Q: The target is redox-active disulfide protein 2 from Planctomycetia, possibly only one domain of it. The binder is a nanobody of 125 residues, and both chains are numbered sequentially from their first residue.
Target sequence: MAKIQVLGTGCSKCGYLLKNAEAVVEERQAGDTVEKVDDIMEVLEFNPSALPALAIDGKVVSVGTVPSPTEIHQLIDQSNQRENL
Starting nanobody sequence: EVQLQASGGGFVQPGGSLRLSCAASGYTSGISLWGWFRQAPGKEREFVSAILADSSGTTYYADSVKGRFTISRDNSKNTVYLQMNSLRAEDTATYYCAPLVELRDSYGGGFRFYWGQGTQVTVSS

In silico complex, binder last:
């Protein structure tokens, strides 16, 4: 069960990333959660080098891009189990 | 590519004041906000203050500096300032400014921070 946070707002990539993350969580049916972090103070405290950013369990794992649903599946698997690529 | 020059650091006694400045040159269009960050030896970089580049000029401060630090900008010079008052020993760090710049590609828009060299602030008796 992973906590997934989409950091950023006010950009088209930010919206696409949120949509992809929501789709992945829905597909996995594993009790994962997705939230949008759009408060600029909260975003700045993650120290992302670029936006949008994807964080899993508080760790930034992607910056400045929109990972595909397949890539997000892989990122969640890597966060949960290193051997599940 | 944006080029950054932070300056104004120095040595000051507790309770003293310093004013940092950060001037940007090169590619300066698309800046969405300016951030000040600091890093003390052996610690992670932490957020200090930010100011939006839009007409609102909305400002943000970390709890540790609220009421003591003031961020401002000079609209005509692509320059941002950090007025630091009531300085304490725990404010000792290298201070960095970092504009957040909009980048667009065929997939859409996003943002990236650009980092310059820092300026050292030392607060000691």
């Amino acid at each position: 069960m992973a906590k997934i946070q989409v950091l950023g707002t006010g950009c088209s990539k930010c919206g696409y990333l949120l949509k992809n993350a929501e789709a992945v969580v829905e597909e996995r049916q594993a009790g994962d959660t997705v939230e949008k972090v759009d408060d600029i103070m909260e975003v700045l405290e993650f120290n992302p080098s670029a936006l949008p950013a994807l964080a899993i369990d508080g760790k930034v794992v992607s910056v400045g891009t929109v990972p595909s649903p397949t890539e997000i599946h892989q990122l969640i698997d890597q966060s949960n189990q290193r051997e599940n690529l | 590519e944006v080029q950054l020059q932070a300056s104004g650091g120095g040595f000051v006694q507790p309770g003293g004041s310093l004013r940092l400045s950060c001037a940007a040159s090169g590619y300066t269009s698309g800046i969405s906000l300016w951030g000040w960050f600091r890093q003390a030896p052996g610690k992670e970089r932490e957020f200090v203050s930010a100011i939006l580049a839009d007409s609102s000029g909305t400002t943000y401060y970390a709890d540790s500096v609220k009421g003591r630090f003031t961020i401002s900008r000079d609209n005509s010079k692509n320059t941002v300032y950090l007025q630091m008052n009531s300085l304490r020993a725990e404010d000792t760090a290298t201070y960095y400014c970092a504009p957040l710049v909009e980048l667009r590609d065929s997939y859409g828009g996003g943002f990236r921070f650009y980092w310059g060299q820092g300026t050292q602030v030392t607060v000691s008796s």
What does the binding site look like?

A: It combines helix and loop. The helices offer Ser12, Lys13, Tyr16, Ile40, Met41 and Leu44; the loops offer Thr9 to Cys11, Asp39, Asn47 to Pro52, Gly64 and Val66. So there is a greasy patch around Ile40, Met41 and Leu44, a positive charge at Lys13, and exposed loop backbone. The starting nanobody meets the patch with Leu33 in CDR1 and with framework residues Phe47 and Tyr60, while its CDR3 covers Lys13 and the loops. Everything said here about structure and binding is calculated, not measured at the bench, and whether any of these designs really binds is unknown.

Q: The first candidate carries two mutations in CDR3, p.Tyr107Ile and p.Phe111Lys. Do they favour or disfavour binding?

A: Together they are predicted to favour binding, and this candidate becomes the baseline. Tyr107 only grazes the target's Ser12, Lys13 and Tyr16, whereas Ile107 packs against Lys13 and Tyr16. Phe111 packs on the target's Cys11 and Leu51; Lys111 gives up Cys11 but still lies against Leu51, and the paired backbone hydrogen bond with Leu51 survives. Perhaps the compact, greasy isoleucine suits its neighbours better, but the mutations came together, so neither can be credited alone.

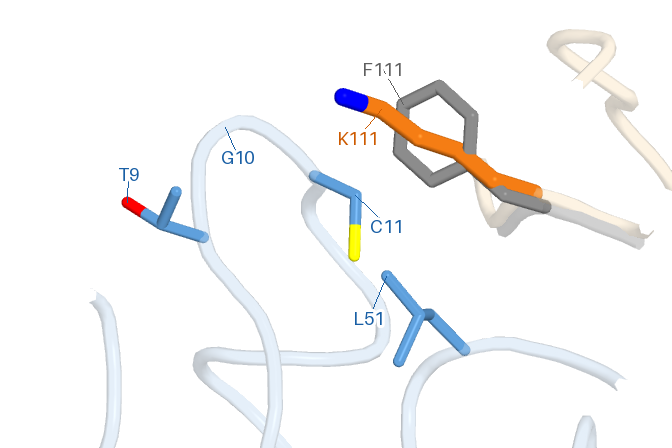
Close-up of p.Phe111Lys, with the old side chain in gray, the new one in orange and the target's Thr9, Gly10, Cys11 and Leu51 in blue. Throughout, dashed lines are the polar contacts of just the one model drawn; the text counts only contacts that most of the models share.

Q: Next is p.Asp105Asn, also in CDR3. What is the likely consequence for target engagement?

A: Probably weaker engagement, so the baseline stays as it was. Asp105 forms a salt bridge with the target's Lys13. Asn105 is similar in size but uncharged, and it holds no lasting contact with the target. Nearby, Ile107 loses its packing on Lys13 and Tyr16, and Gly109 loses its backbone pairing with Lys13. The likely reason is the missing negative charge opposite a lysine.

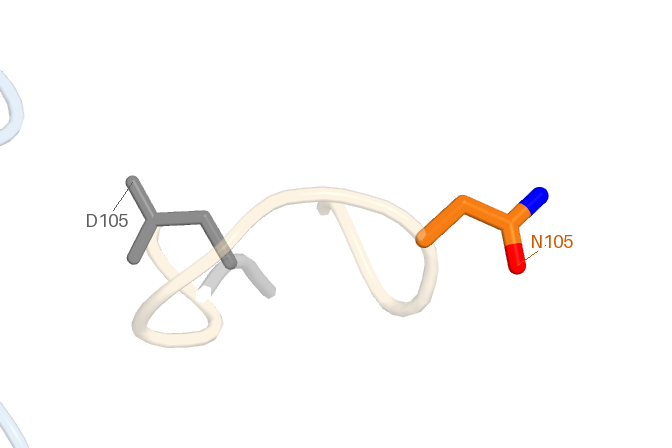
Close-up of p.Asp105Asn, with the old binder laid onto the new pose and no target residue near enough to be drawn.

Q: Now p.Gly110Trp, towards the tip of CDR3. Is binding diminished in this variant?

A: No; it is predicted to be enhanced, and p.Gly110Trp joins the baseline. Gly110 has no side chain and merely skims the target's Cys11, Lys13 and Leu51. Trp110 packs against Lys13, Ala50 and Gly64, bridging separate parts of the site. Lys111 loses its packing on Leu51 in exchange. A large aromatic surface plausibly fills space that glycine leaves empty.

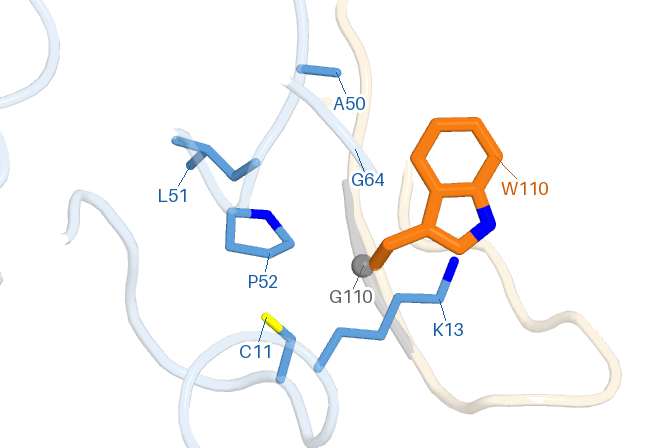
Close-up of p.Gly110Trp, with the target's Cys11, Lys13, Ala50, Leu51, Pro52 and Gly64.

Q: In CDR1, p.Leu33Pro changes the residue facing the target's Ile40. Does it favour or disfavour binding?

A: It is predicted to disfavour binding, and the baseline keeps Leu33. The contacts don't explain this: leucine packs on Ile40, and so does proline. One possibility is that proline's rigid ring unsettles the loop, but nothing in the contacts shows it.

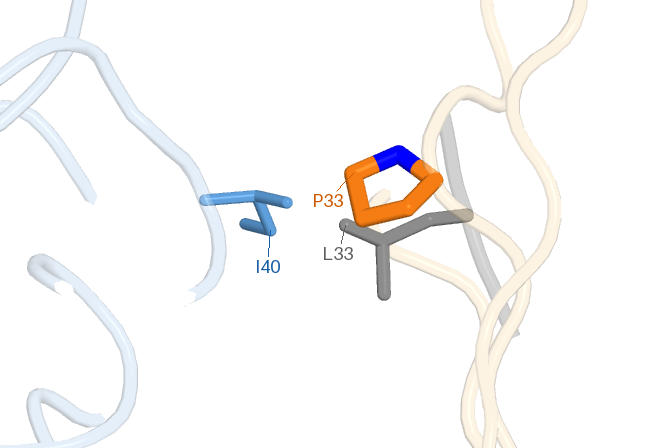
Close-up of p.Leu33Pro beside the target's Ile40.

Q: Back in CDR3, the next candidate has p.Gly109Pro. What would that do to engagement?

A: Probably weaken it, so Gly109 stays in the baseline. Gly109 works through its backbone, which hydrogen-bonds to the target's Ser12 and pairs with the backbone of Lys13. Pro109 keeps neither bond and only brushes Cys11, Ser12 and Lys13. The side chain of Lys111 also loses a hydrogen bond to the backbone of Thr9. Proline has no backbone N-H to offer and is stiffer than glycine, which probably makes it a poor substitute here.

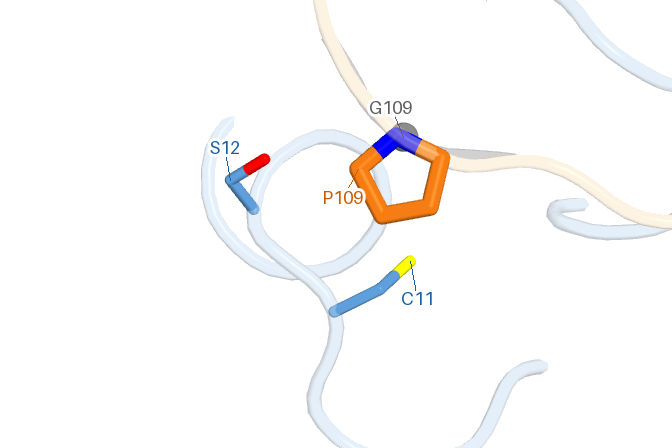
Close-up of p.Gly109Pro, with the target's Cys11 and Ser12.

Q: This candidate pairs p.Ile107Leu with p.Trp110Tyr. Is binding diminished?

A: No, it is predicted to be essentially undiminished, though not improved either, so the baseline is unchanged. Ile107 packs on the target's Lys13, while Leu107 makes only light contact with Lys13 and Tyr16. Trp110 covers Lys13, Ala50 and Gly64; Tyr110 keeps only Lys13. The contacts shrink without a matching predicted loss. Tyrosine is still a sizeable aromatic, which may be enough, but the pair cannot be separated.

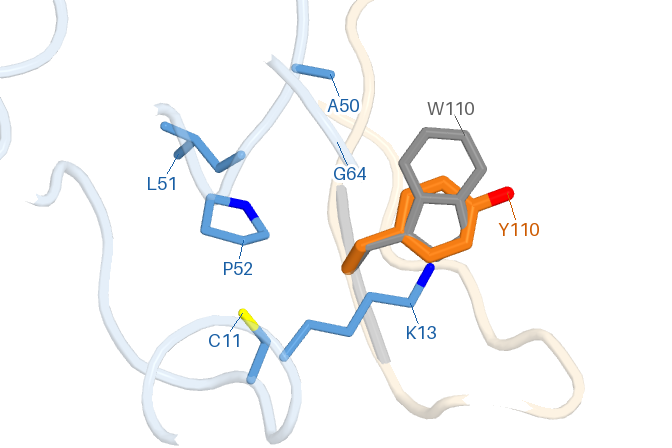
Close-up of p.Trp110Tyr, with the target's Cys11, Lys13, Ala50, Leu51, Pro52 and Gly64.

Q: Another CDR3 pair: p.Gly108Asp and p.Phe113Val. Favourable or unfavourable?

A: Strongly unfavourable by prediction, and neither mutation is kept. In the baseline, Gly108 lies lightly against the target's Ser12 and Lys13, while Phe113 packs on Leu44 and shares a paired backbone hydrogen bond with Ser49. The model finds no dependable placement for this candidate, so there are no new contacts to read. Valine is much smaller than phenylalanine and may fill the space by Leu44 poorly, but the aspartate could be equally responsible.

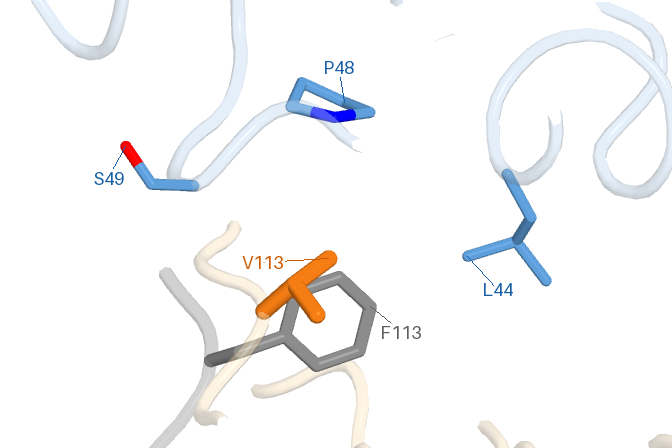
Close-up of p.Phe113Val, with the target's Leu44, Pro48 and Ser49.

Q: Position 33 in CDR1 comes up again, this time as p.Leu33Phe. What happens to engagement?

A: Probably much stronger engagement, and Phe33 enters the baseline. Leu33 packs on the target's Ile40 alone; Phe33 packs on both Ile40 and Leu44. The broader, still greasy aromatic ring probably covers more of the hydrophobic patch.

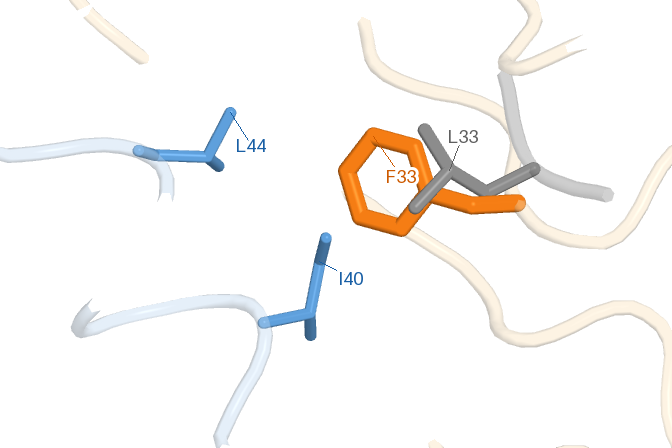
Close-up of p.Leu33Phe, with the target's Ile40 and Leu44.

Q: With Phe33 in place, p.Asp105Gly removes the side chain at 105. Is binding diminished?

A: Yes, by a wide margin in the prediction, so Asp105 remains. The salt bridge with the target's Lys13 goes, and Gly105 makes no stable contact. As with asparagine, Ile107 lets go of Lys13 and Tyr16, and Gly109 loses its backbone pairing with Lys13. Neither neutral replacement supplies the charge that Lys13 seems to call for.

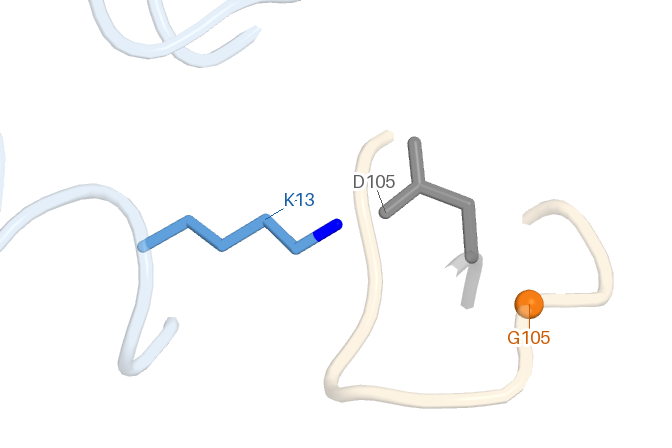
Close-up of p.Asp105Gly beside the target's Lys13.

Q: In CDR2, p.Leu52Glu swaps a greasy residue for an acidic one. Does it favour or disfavour binding?

A: Neither, as far as the prediction goes; the baseline keeps Leu52. Both leucine and glutamate touch the target's Ile40 only faintly. With so little contact to lose, the change in polarity probably matters little here.

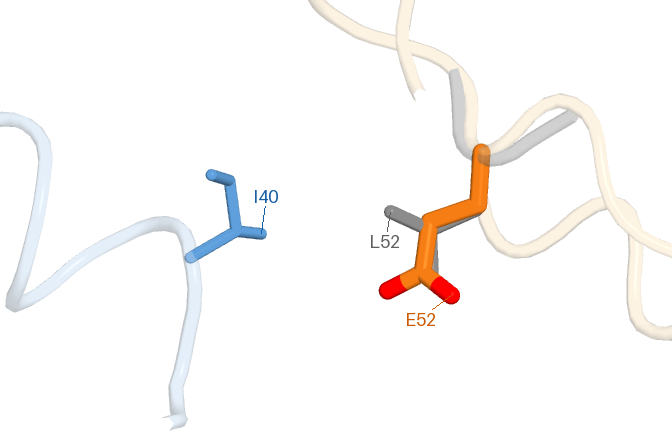
Close-up of p.Leu52Glu beside the target's Ile40.

Q: Next, p.Ile107Arg arrives together with p.Trp110Gly. What is the consequence for engagement?

A: Probably weaker engagement, and the baseline stands. Ile107 packs on the target's Lys13 and Tyr16; Arg107 barely reaches them. Trp110 loses its packing on Lys13, Ala50 and Gly64, leaving Gly110 with slight contact to Cys11, Lys13 and Leu51. Arginine beside a lysine also sets like charges together. Earlier, gaining Trp110 on its own was predicted to help, so losing it probably hurts, but arginine's share remains unknown.

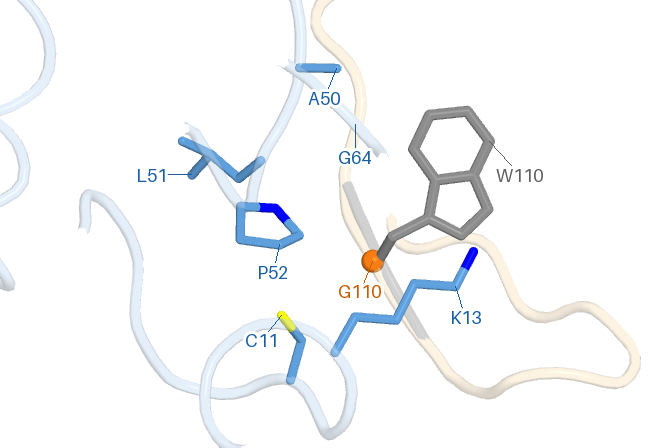
Close-up of p.Trp110Gly, with the target's Cys11, Lys13, Ala50, Leu51, Pro52 and Gly64.

Q: p.Gly108Tyr puts a large side chain in the middle of CDR3. Is binding diminished?

A: Yes, the predicted loss is large, so Gly108 stays. Tyr108 does gain packing on the target's Lys13, and Phe113 picks up Pro48. Against that, Asp105 loses its salt bridge with Lys13, and Ile107 loses both Lys13 and Tyr16. The likely reason is bulk: tyrosine seems to take its place at Lys13 at its neighbours' expense.

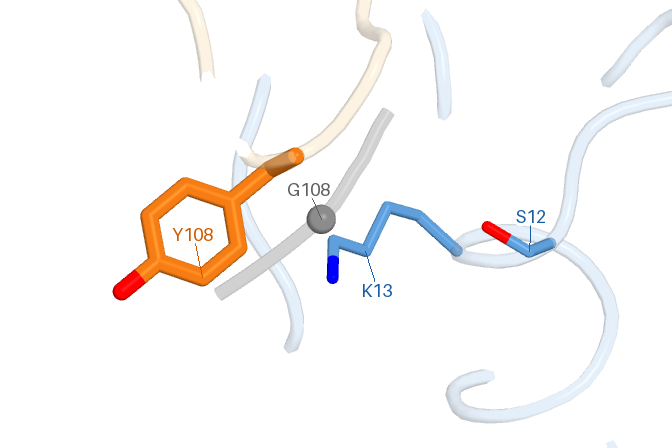
Close-up of p.Gly108Tyr, with the target's Ser12 and Lys13.

Q: Leu100 lies near the start of CDR3. Does p.Leu100Gly favour binding?

A: No, it is predicted to disfavour binding severely, and the baseline keeps Leu100. That leucine packs on the target's Leu51. With glycine, the model offers no pose worth trusting, so what replaces the contact can't be said. Glycine has no side chain to cover Leu51, which is the simplest explanation.

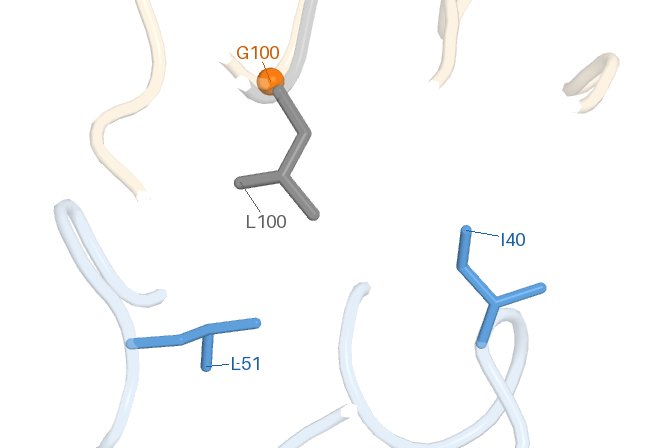
Close-up of p.Leu100Gly, with the target's Ile40 and Leu51.

Q: The next candidate joins p.Trp110Ala with p.Lys111Asp. What does that do to engagement?

A: Probably weakens it greatly, and neither mutation is carried forward. In the baseline, Trp110 packs on the target's Lys13, Ala50 and Gly64. Lys111 hydrogen-bonds through its side chain to the backbone of Thr9, and its own backbone pairs with Leu51. The new pose is too uncertain to interpret. Alanine is far smaller than tryptophan, and aspartate reverses lysine's charge; either could contribute, and this candidate can't tell them apart.

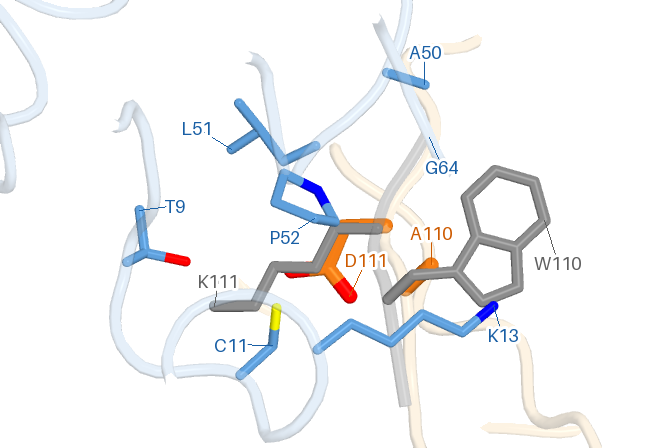
Close-up of p.Trp110Ala and p.Lys111Asp, with the target's Thr9, Cys11, Lys13, Ala50, Leu51, Pro52 and Gly64.

Q: p.Phe33His keeps a ring at position 33. Is binding diminished?

A: Yes, it is predicted to be diminished, so Phe33 stays. His33 still packs on the target's Ile40 but no longer on Leu44. Histidine is aromatic but smaller and more polar than phenylalanine, which probably suits this greasy patch less well.

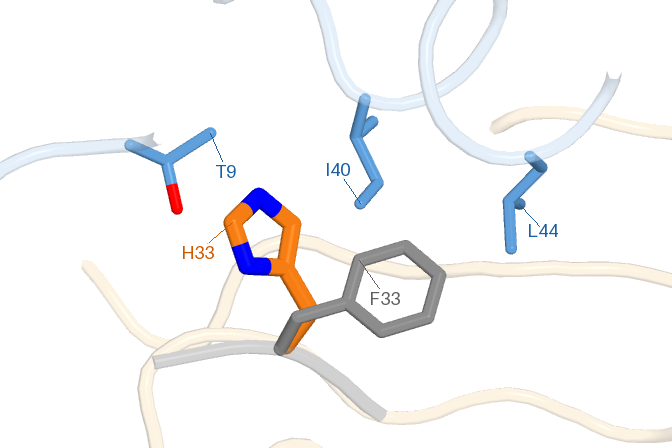
Close-up of p.Phe33His, with the target's Thr9, Ile40 and Leu44.

Q: And p.Phe113Tyr, which adds only a hydroxyl group in CDR3?

A: It is predicted to disfavour binding, and the baseline keeps Phe113. Phe113 packs on the target's Leu44 and pairs with the backbone of Ser49. Tyr113 packs on Ser49 instead, losing both of those contacts. Elsewhere Leu52 gains Ile40, but Phe33 loses Ile40 and Phe37, in the framework, loses Leu44. The added polar group probably sits poorly against Leu44.

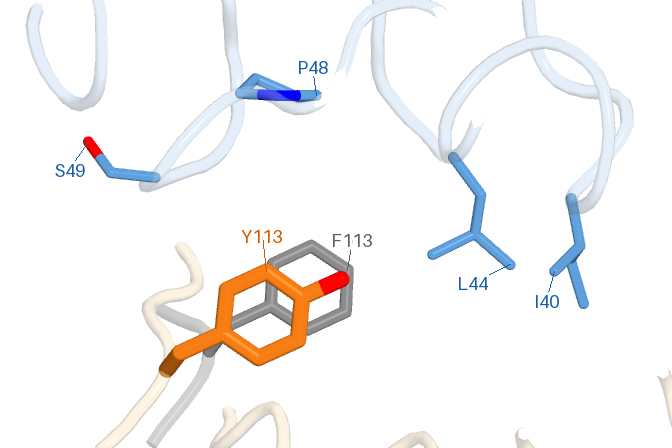
Close-up of p.Phe113Tyr, with the target's Ile40, Leu44, Pro48 and Ser49.

Q: Here p.Leu52Gly in CDR2 comes with p.Gly108Ser in CDR3. What is the consequence?

A: Probably much weaker engagement, so both mutations are dropped. Leu52 has only a faint contact with the target's Ile40, and Gly108 only light ones with Ser12 and Lys13. The model settles on no reliable pose, so the contacts can't explain the size of the loss. Position 108 may be the sensitive one, since tyrosine alone was costly there and glutamate at 52 was not, but glycine at 52 was never tried separately.

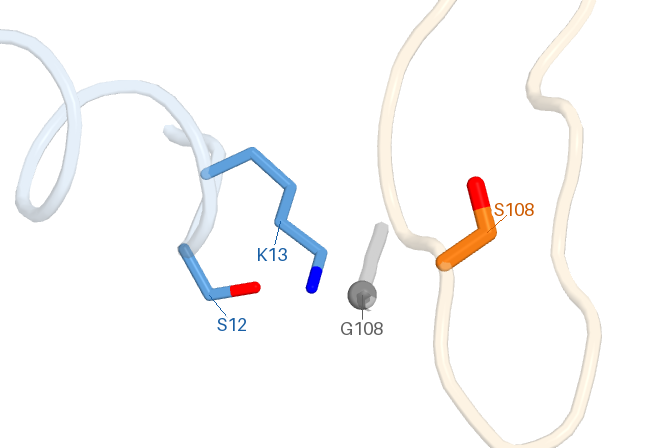
Close-up of p.Gly108Ser, with the target's Ser12 and Lys13.

Q: Which design is the overall best, then?

A: It is the baseline carrying p.Leu33Phe, p.Tyr107Ile, p.Gly110Trp and p.Phe111Lys, predicted to bind far better than the starting nanobody.
Final nanobody sequence: EVQLQASGGGFVQPGGSLRLSCAASGYTSGISFWGWFRQAPGKEREFVSAILADSSGTTYYADSVKGRFTISRDNSKNTVYLQMNSLRAEDTATYYCAPLVELRDSIGGWKRFYWGQGTQVTVSS

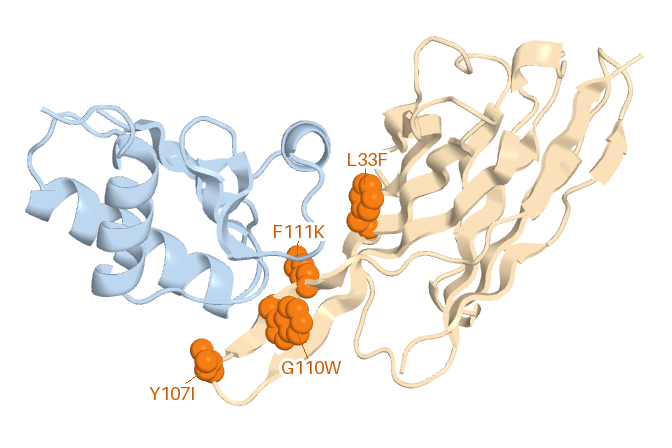
The whole final complex, with the target in pale blue, the binder in pale orange and the side chains that differ from the start as orange spheres.

Q: What does this target want from a binder?

A: The predictions favour a large, greasy aromatic at position 33, over the target's Ile40 and Leu44: phenylalanine does better than leucine or histidine, and proline does worse than leucine. Phe113 also belongs against Leu44, where even tyrosine costs binding. Framework residues Phe37, Phe47 and Tyr60 complete this patch, though none was varied.

Opposite Lys13, they favour a negative charge at 105, since both neutral replacements lose. Leu100 should keep a greasy side chain on Leu51. Glycine looks best at 108 and 109: bulk at 108 disrupts its neighbours, and proline at 109 costs backbone hydrogen bonds. At 110 a broad aromatic is favoured, with tryptophan better than glycine and tyrosine perhaps adequate.

Some advice stays tentative. Ile107 and Lys111 arrived together, and later changes at either position always came with another, so their separate worth is unproven. Position 52 tolerates glutamate, which makes it a less critical spot. Above all, the predictions advise against neutralising 105, crowding 108, or trimming the side chain at 100.